User: My target is a cyclic nucleotide-binding domain-containing protein: MDLLEIFSDSEDLVDFPAGSVIITEGQEGDLMYVVMDGEAVISLKEKELATAGPGEIIGEMALINSEIRSATVTARTDCTLAQIDQKSFESLLRYVPDFSMHVMNVLANRLQTAYDLIE

My starting design is a 71-residue minibinder: HSLKELMRILASLLLRIYGIEPKYDDPLDQLEYVVDQVSEPPENFGEEAKKAFDRLLSIVRKVIAKLRAQQ

Co-folded model of the target and the binder:
Amino acid sequence: MDLLEIFSDSEDLVDFPAGSVIITEGQEGDLMYVVMDGEAVISLKEKELATAGPGEIIGEMALINSEIRSATVTARTDCTLAQIDQKSFESLLRYVPDFSMHVMNVLANRLQTAYDLIE
Amino acid sequence: HSLKELMRILASLLLRIYGIEPKYDDPLDQLEYVVDQVSEPPENFGEEAKKAFDRLLSIVRKVIAKLRAQQ
């Protein structure tokens, strides 16, 4: 089950118009999001690093290990996001295996990239 | 994120999923500890979640082995 299906009837949906800032680097944060519709841009020091579209997560790192945002996330298009707080995150990890699967895949991809760089 | 930060984050994630108490401050020691504790995916994981778990552990074990060989 993908994240779009898991959050399809969520009551915690929030909208961000195109151009608005969702997450600001260097600020404390206690929320993460699932992109339900639209596209967001992940940047650091105004340098684009990645994009996030439907079914992808943003802001999860602040909930896992750090409360400080490591990147800025800006809506490229009008976005609808499912909002997840720390309490919900812990519950999802414990009781929703498909959520845990998506978080593990994100981290595995990041670890594989880091490993490839050290060869 | 640096490799050390990724290892700390991964160890923290696995500890939370399995409800295991942290034991080490060093990221490599902590990650190795938790991976030894959680070699099997949770029983309630579906097939795709089990695949993701196995893939993650495969990569983690390769990174641990490489870093231990460099010490």

Where do they meet?

Reply: Binder helices 1 and 3 cover a largely helical, hydrophobic site. Helix 1 lies against target M61, I64, N65, L93 and L107, while helix 3 follows target M101, M104, A108, L111 and Y115. All structures and binding effects here are computed predictions, not experimental findings. The best design so far serves as the reference.

User: Binder R8 and S12, in helix 1, contact target N65 and the I64 backbone respectively; K62, in helix 3, grazes target Y115. Is R8→H/S12→F/K62→I predicted to bind better?

Reply: No, it is predicted comparable, so the start remains the reference. H8 meets target I64, F12 meets target L63 and F89, and I62 has no lasting partner. Backbone hydrogen bonds lost by binder positions 12 and 16 may offset the new packing.

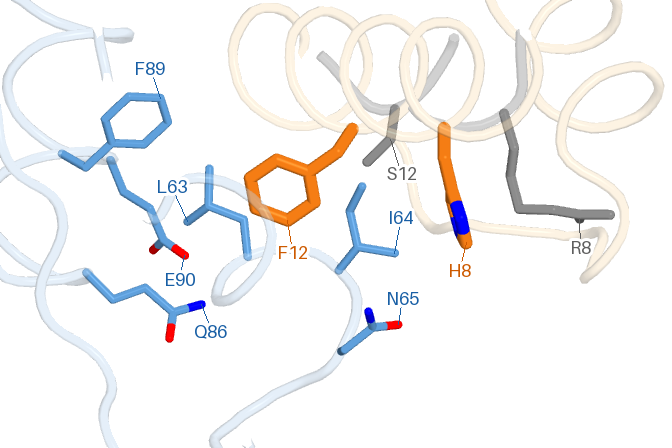
S12→F and R8→H, with old side chains gray and new ones orange, beside target L63, I64, N65 and F89 in blue. These views use one predicted model apiece and draw its polar contacts as dashes; the discussion ignores those that don't recur across predictions.

User: In helix 1, L6 rests on target R110 and L111. Claim: L6→K and the reference bind about equally. True or false?

Reply: True, as predicted, and the reference stays. Lysine keeps both partners and adds target A114, its long carbon chain probably standing in for leucine.

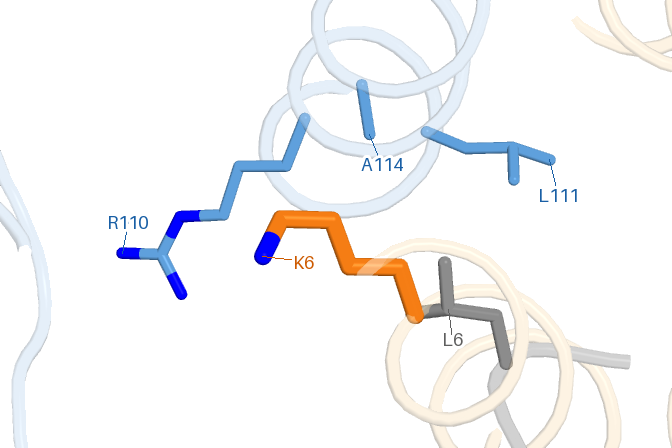
L6→K beside target R110, L111 and A114.

User: In helix 3, V63 sits against target L111 and Y115. How's binding affected by V63→R?

Reply: Very negatively in the prediction, so valine stays. No reliable pose emerges, but a long, charged side chain may suit this hydrophobic patch poorly.

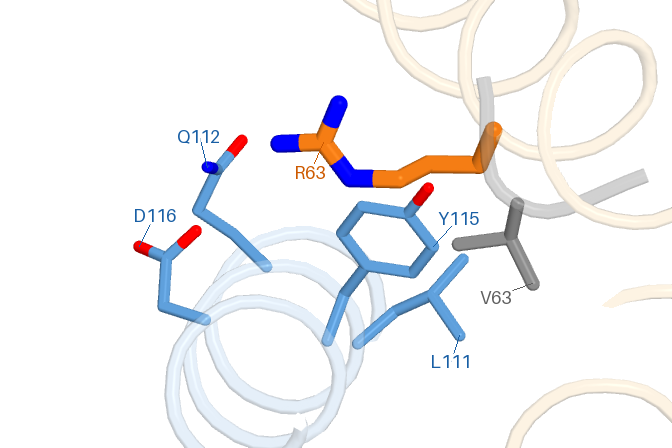
V63→R near target L111, Q112 and Y115.

User: Binder H1, at the N-terminus, touches target M61; S12 hydrogen-bonds to target I64; K66, in helix 3, meets target Y115, I118 and E119. Is H1→Y/S12→L/K66→I predicted to bind better?

Reply: No, it is predicted far worse and is dropped. The binder cannot be placed with confidence, and no single mutation can be blamed.

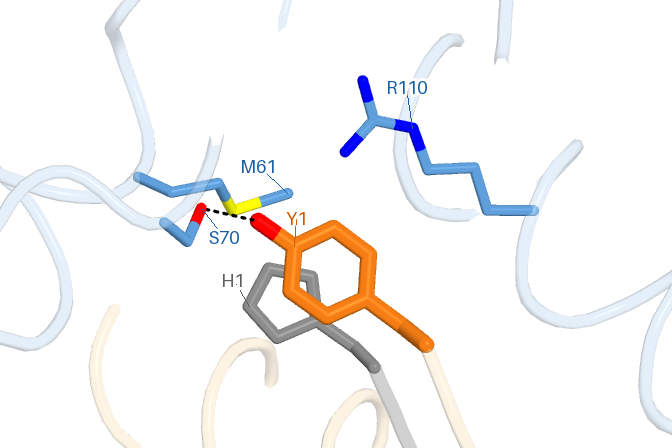
H1→Y near target M61, S70 and R110.

User: In helix 1, I9 contacts target M61, I64, N65 and L107. Claim: I9→A binds about as well as the reference. True or false?

Reply: False; it is predicted to bind far better and becomes the reference. Alanine retains target M61 and I64, while binder L3 gains target L111, A114 and Y115. A smaller side chain plausibly relieves crowding and lets the helix settle.

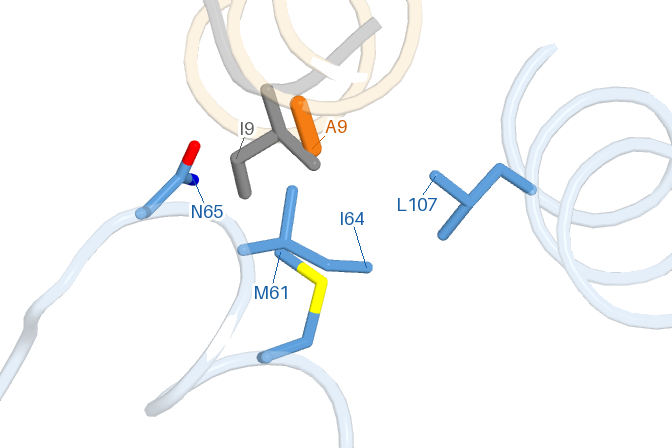
I9→A among target M61, I64, N65 and L107.

User: In helix 3, A49 only brushes target M101. How's binding affected by A49→Q?

Reply: Positively, by prediction, so the mutation is kept. Glutamine reaches target P97 and hydrogen-bonds to D98, suggesting that length and a polar tip suit this edge of the site.

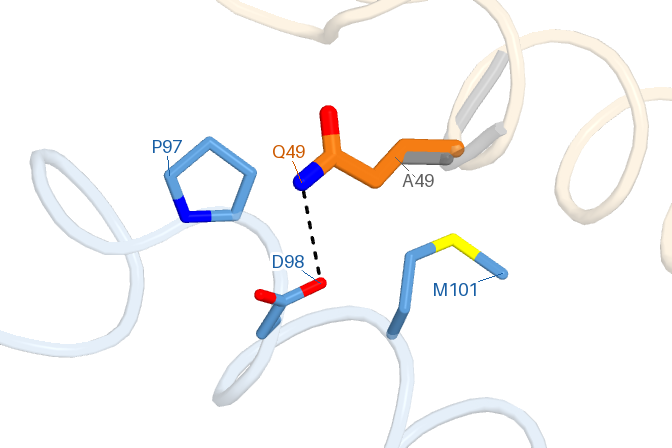
A49→Q beside target P97, D98 and M101.

User: In helix 1, R8 now skims target N65, and I17 leans on target M104. Is R8→T/I17→F predicted to be the better binder?

Reply: No, it is predicted worse and is set aside. T8 still skims N65, F17 shifts to target L93, and binder L10 and L14 lose M104. The ring may disturb neighboring packing, though its effect isn't isolated.

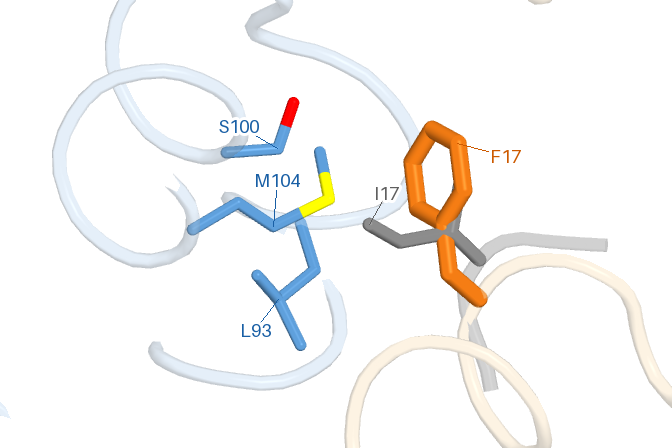
I17→F near target L93, S100 and M104.

User: Binder L6 touches target R110 and L111, loop residue N44 bonds to the target R94 backbone, and V63 meets target L111 and Y115. Claim: L6→R/N44→F/V63→Y roughly matches the reference. True or false?

Reply: True, predicted binding is about equal, and nothing carries forward. R6 keeps its partners, F44 lies along target R94, Y95 and P97, and Y63 meets target Q112 and Y115. Gains and losses may cancel.

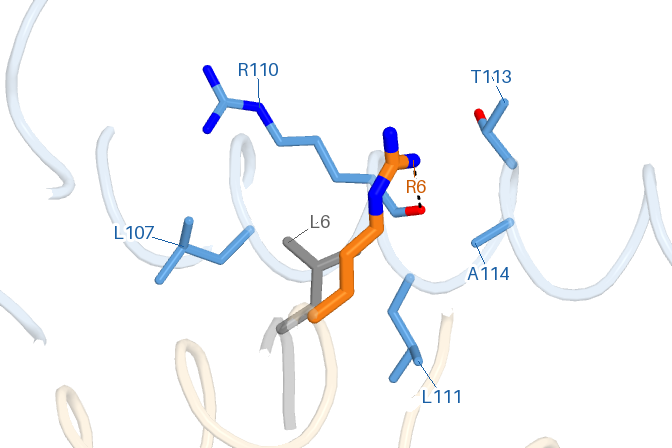
L6→R beside target R110, L111 and A114.

User: With binder I17 on target M104, and V63 on target L111 and Y115, how's binding affected by I17→Y/V63→P?

Reply: Negatively, by a large predicted margin, so both are discarded. Y17 adds target L93 and S100, and P63 keeps valine's partners. The contacts don't explain the drop; proline may distort helix 3, or tyrosine may be too bulky.

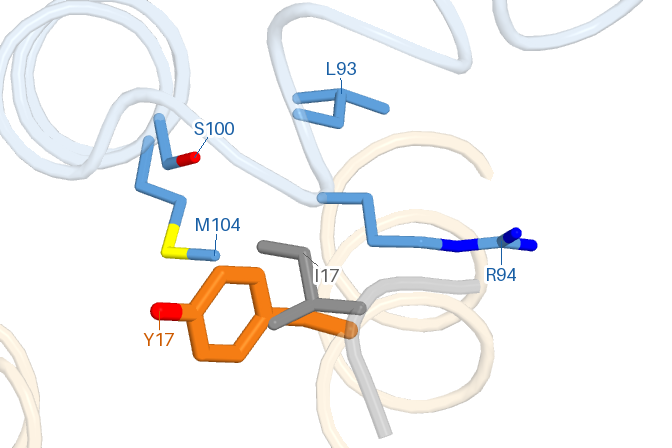
I17→Y near target L93, S100 and M104.

User: In helix 3, F53 covers target M101 and M104. Is F53→G predicted to bind better?

Reply: No, it is predicted comparable, so the reference holds. Glycine hardly reaches M101, but binder I17 picks up target L93 and S100, perhaps compensating for the missing ring.

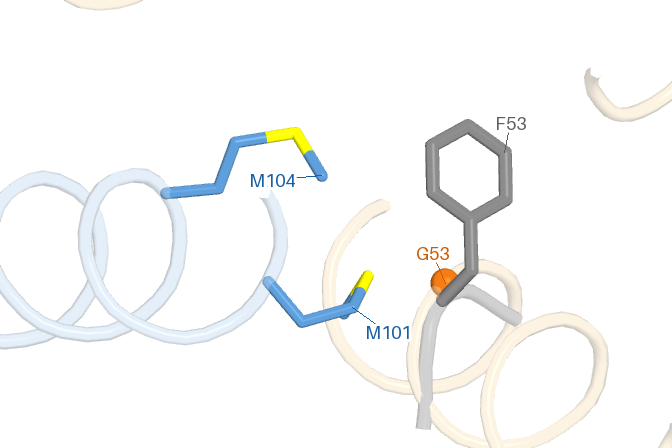
F53→G beside target M101 and M104.

User: Binder S12 now grazes target I64, and F53 contacts target M101 and M104. Claim: S12→N/F53→L and the reference bind about equally. True or false?

Reply: False; predicted binding is worse, and the pair is dropped. N12 hydrogen-bonds to target N65 and the I64 backbone, while L53 retains only M101. Losing M104 is an incomplete explanation, since glycine loses it without penalty.

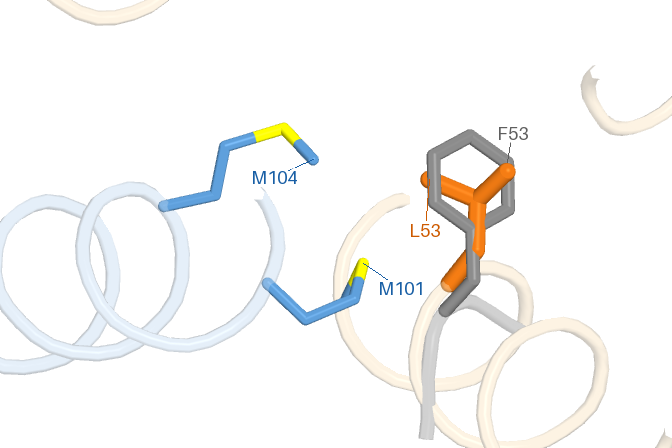
F53→L beside target M101 and M104.

User: Binder loop residue Y24 has no persistent target contact. How's binding affected by Y24→F?

Reply: It isn't, really, according to the prediction, so tyrosine stays. Phenylalanine also sits off the interface, where the hydroxyl probably matters little.

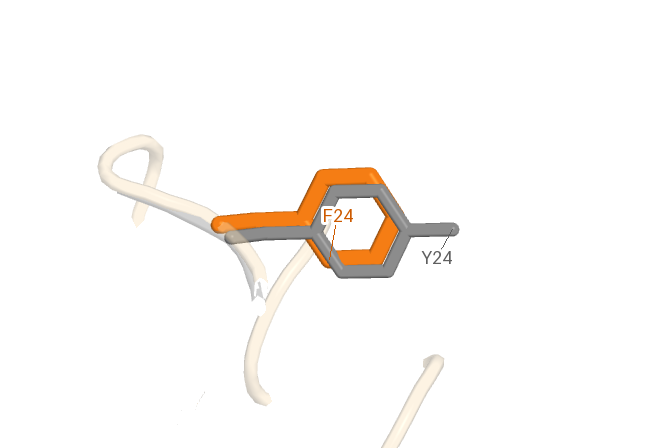
Y24→F, with no target residue close enough to draw.

User: Binder Q49 touches target P97 and hydrogen-bonds to D98. Is Q49→I predicted to bind better?

Reply: No, it is predicted worse, and glutamine stays. Isoleucine contacts target P97, D98 and M101, but that packing apparently cannot replace the hydrogen bond.

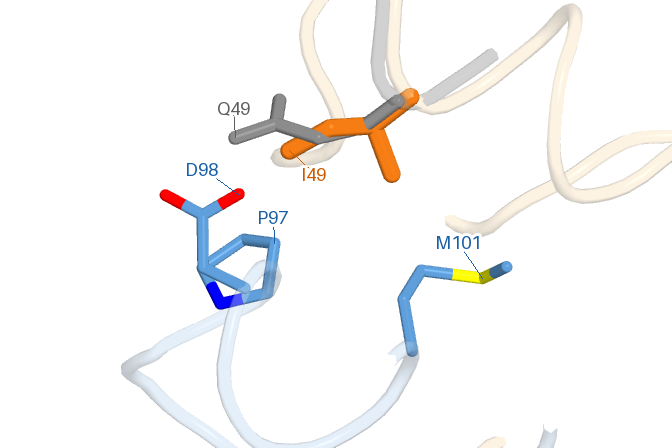
Q49→I beside target P97, D98 and M101.

User: In helix 1, E5 lightly touches target M61 and N65, and S12 grazes target I64. Claim: E5→S/S12→N binds about like the reference. True or false?

Reply: False; it is predicted better and becomes the reference. Both new residues hydrogen-bond to target N65, and N12 also bonds to the target I64 backbone. This polar network probably helps, though neither mutation is tested alone.

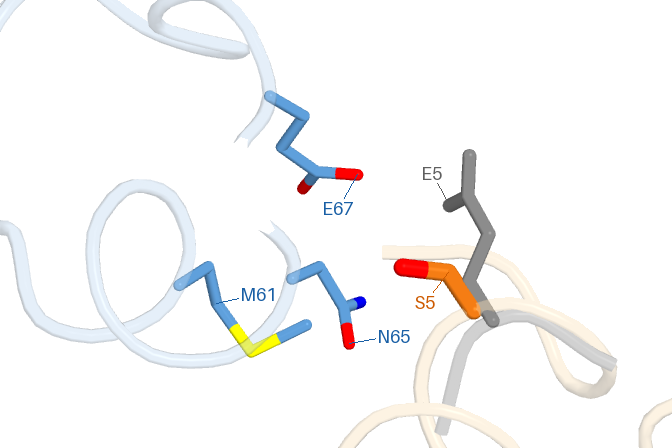
E5→S near target M61, N65 and E67.

User: In helix 3, A52 just reaches target M101. How's binding affected by A52→F?

Reply: Negatively, as modelled, so alanine stays. The ring meets target M1, M101 and N105, but binder A9 loses target I64, and binder L10 loses target M104 and A108. Added bulk may shift helix 1 out of place.

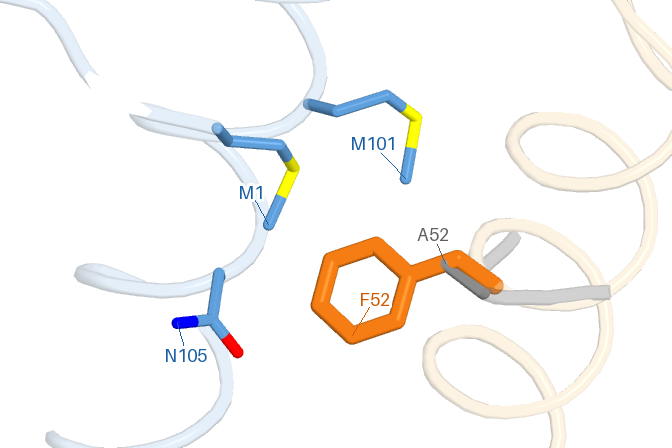
A52→F among target M1, M101 and N105.

User: In helix 1, L10 contacts target M104, L107 and A108, and L13 contacts target I64, F89, L93, V103, M104 and L107. Binder F53 covers target M101 and M104. Is L10→A/L13→I/F53→G predicted to bind better?

Reply: Yes, it is predicted better, and all three carry forward. A10 and G53 scarcely touch the target, I13 keeps I64, L93, V103 and L107, and binder R16 gains packing against target E90 and L93. Less bulk may allow a closer fit, although F53→G alone is neutral in an earlier reference.

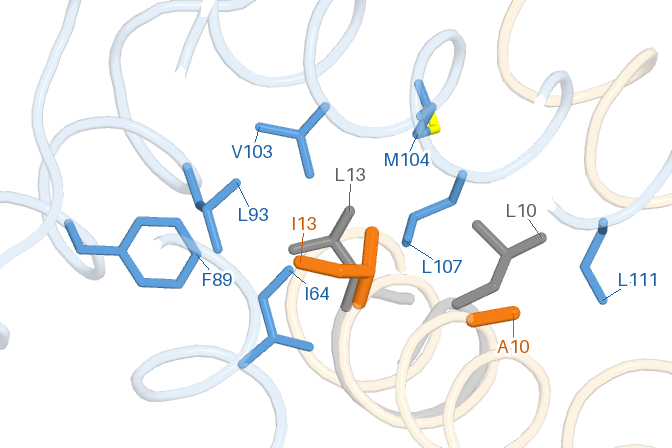
L13→I and L10→A among target I64, L93, V103, M104 and L107.

User: Binder A10 brushes target L107 and L111, while Q49 touches target P97 and M101 and bonds to D98. Claim: A10→L/Q49→A and the reference bind about equally. True or false?

Reply: False; it is predicted far worse, so the reference stands. L10 presses against L107 and L111, while A49 loses the D98 bond. That loss fits the other results at position 49, but renewed crowding at 10 may contribute.

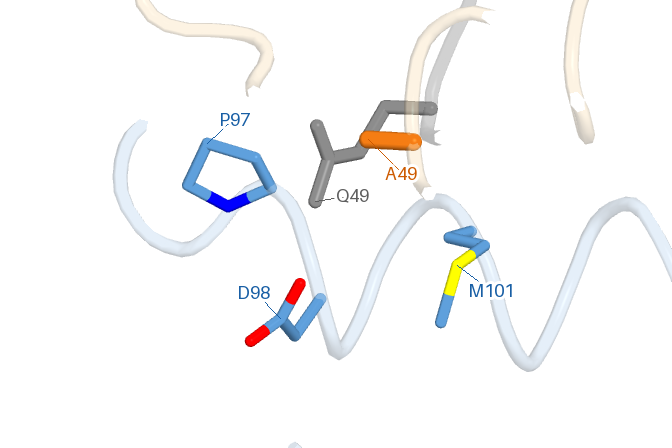
Q49→A beside target P97, D98 and M101.

User: Which design is best overall?

Reply: The one carrying E5→S/I9→A/L10→A/S12→N/L13→I/A49→Q/F53→G. It has a confidently modelled interface and is predicted to bind far better than the start: HSLKSLMRAAANILLRIYGIEPKYDDPLDQLEYVVDQVSEPPENFGEEQKKAGDRLLSIVRKVIAKLRAQQ

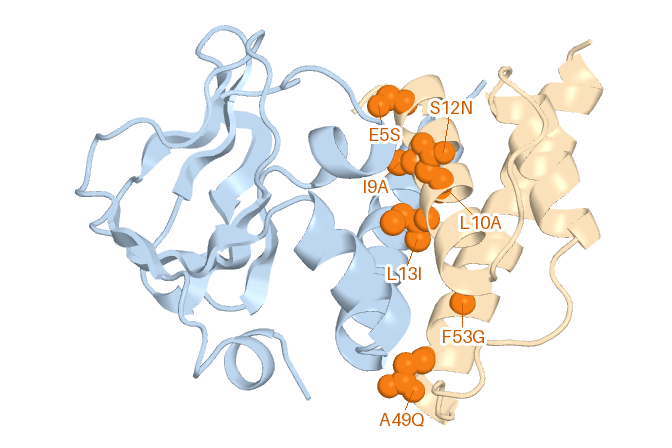
The final complex, with the target pale blue, the binder pale orange and side chains that differ from the start as orange spheres.

User: What does this target want from a binder?

Reply: The predictions favor a compact hydrophobic center with polar edges. Binder I13, I17, F45, L56, I59 and V63 cover the target's nonpolar surface from L93 to Y115. Alanine at binder position 9 gives the clearest single gain, while small residues at 10 and 53 are favored together with I13.

At the edges, the predictions favor hydrogen bonding: glutamine at 49 for target D98, and serine at 5 with asparagine at 12 for target N65. Binder R16 keeps a salt bridge to target E90, while position 6 tolerates long, positively charged side chains.

They disfavor phenylalanine at 52, isoleucine or alanine at 49, and arginine at 63. Aromatic residues at 17 and proline at 63 are also suspect, though seen only alongside other mutations. Adding contacts does not by itself improve predicted binding.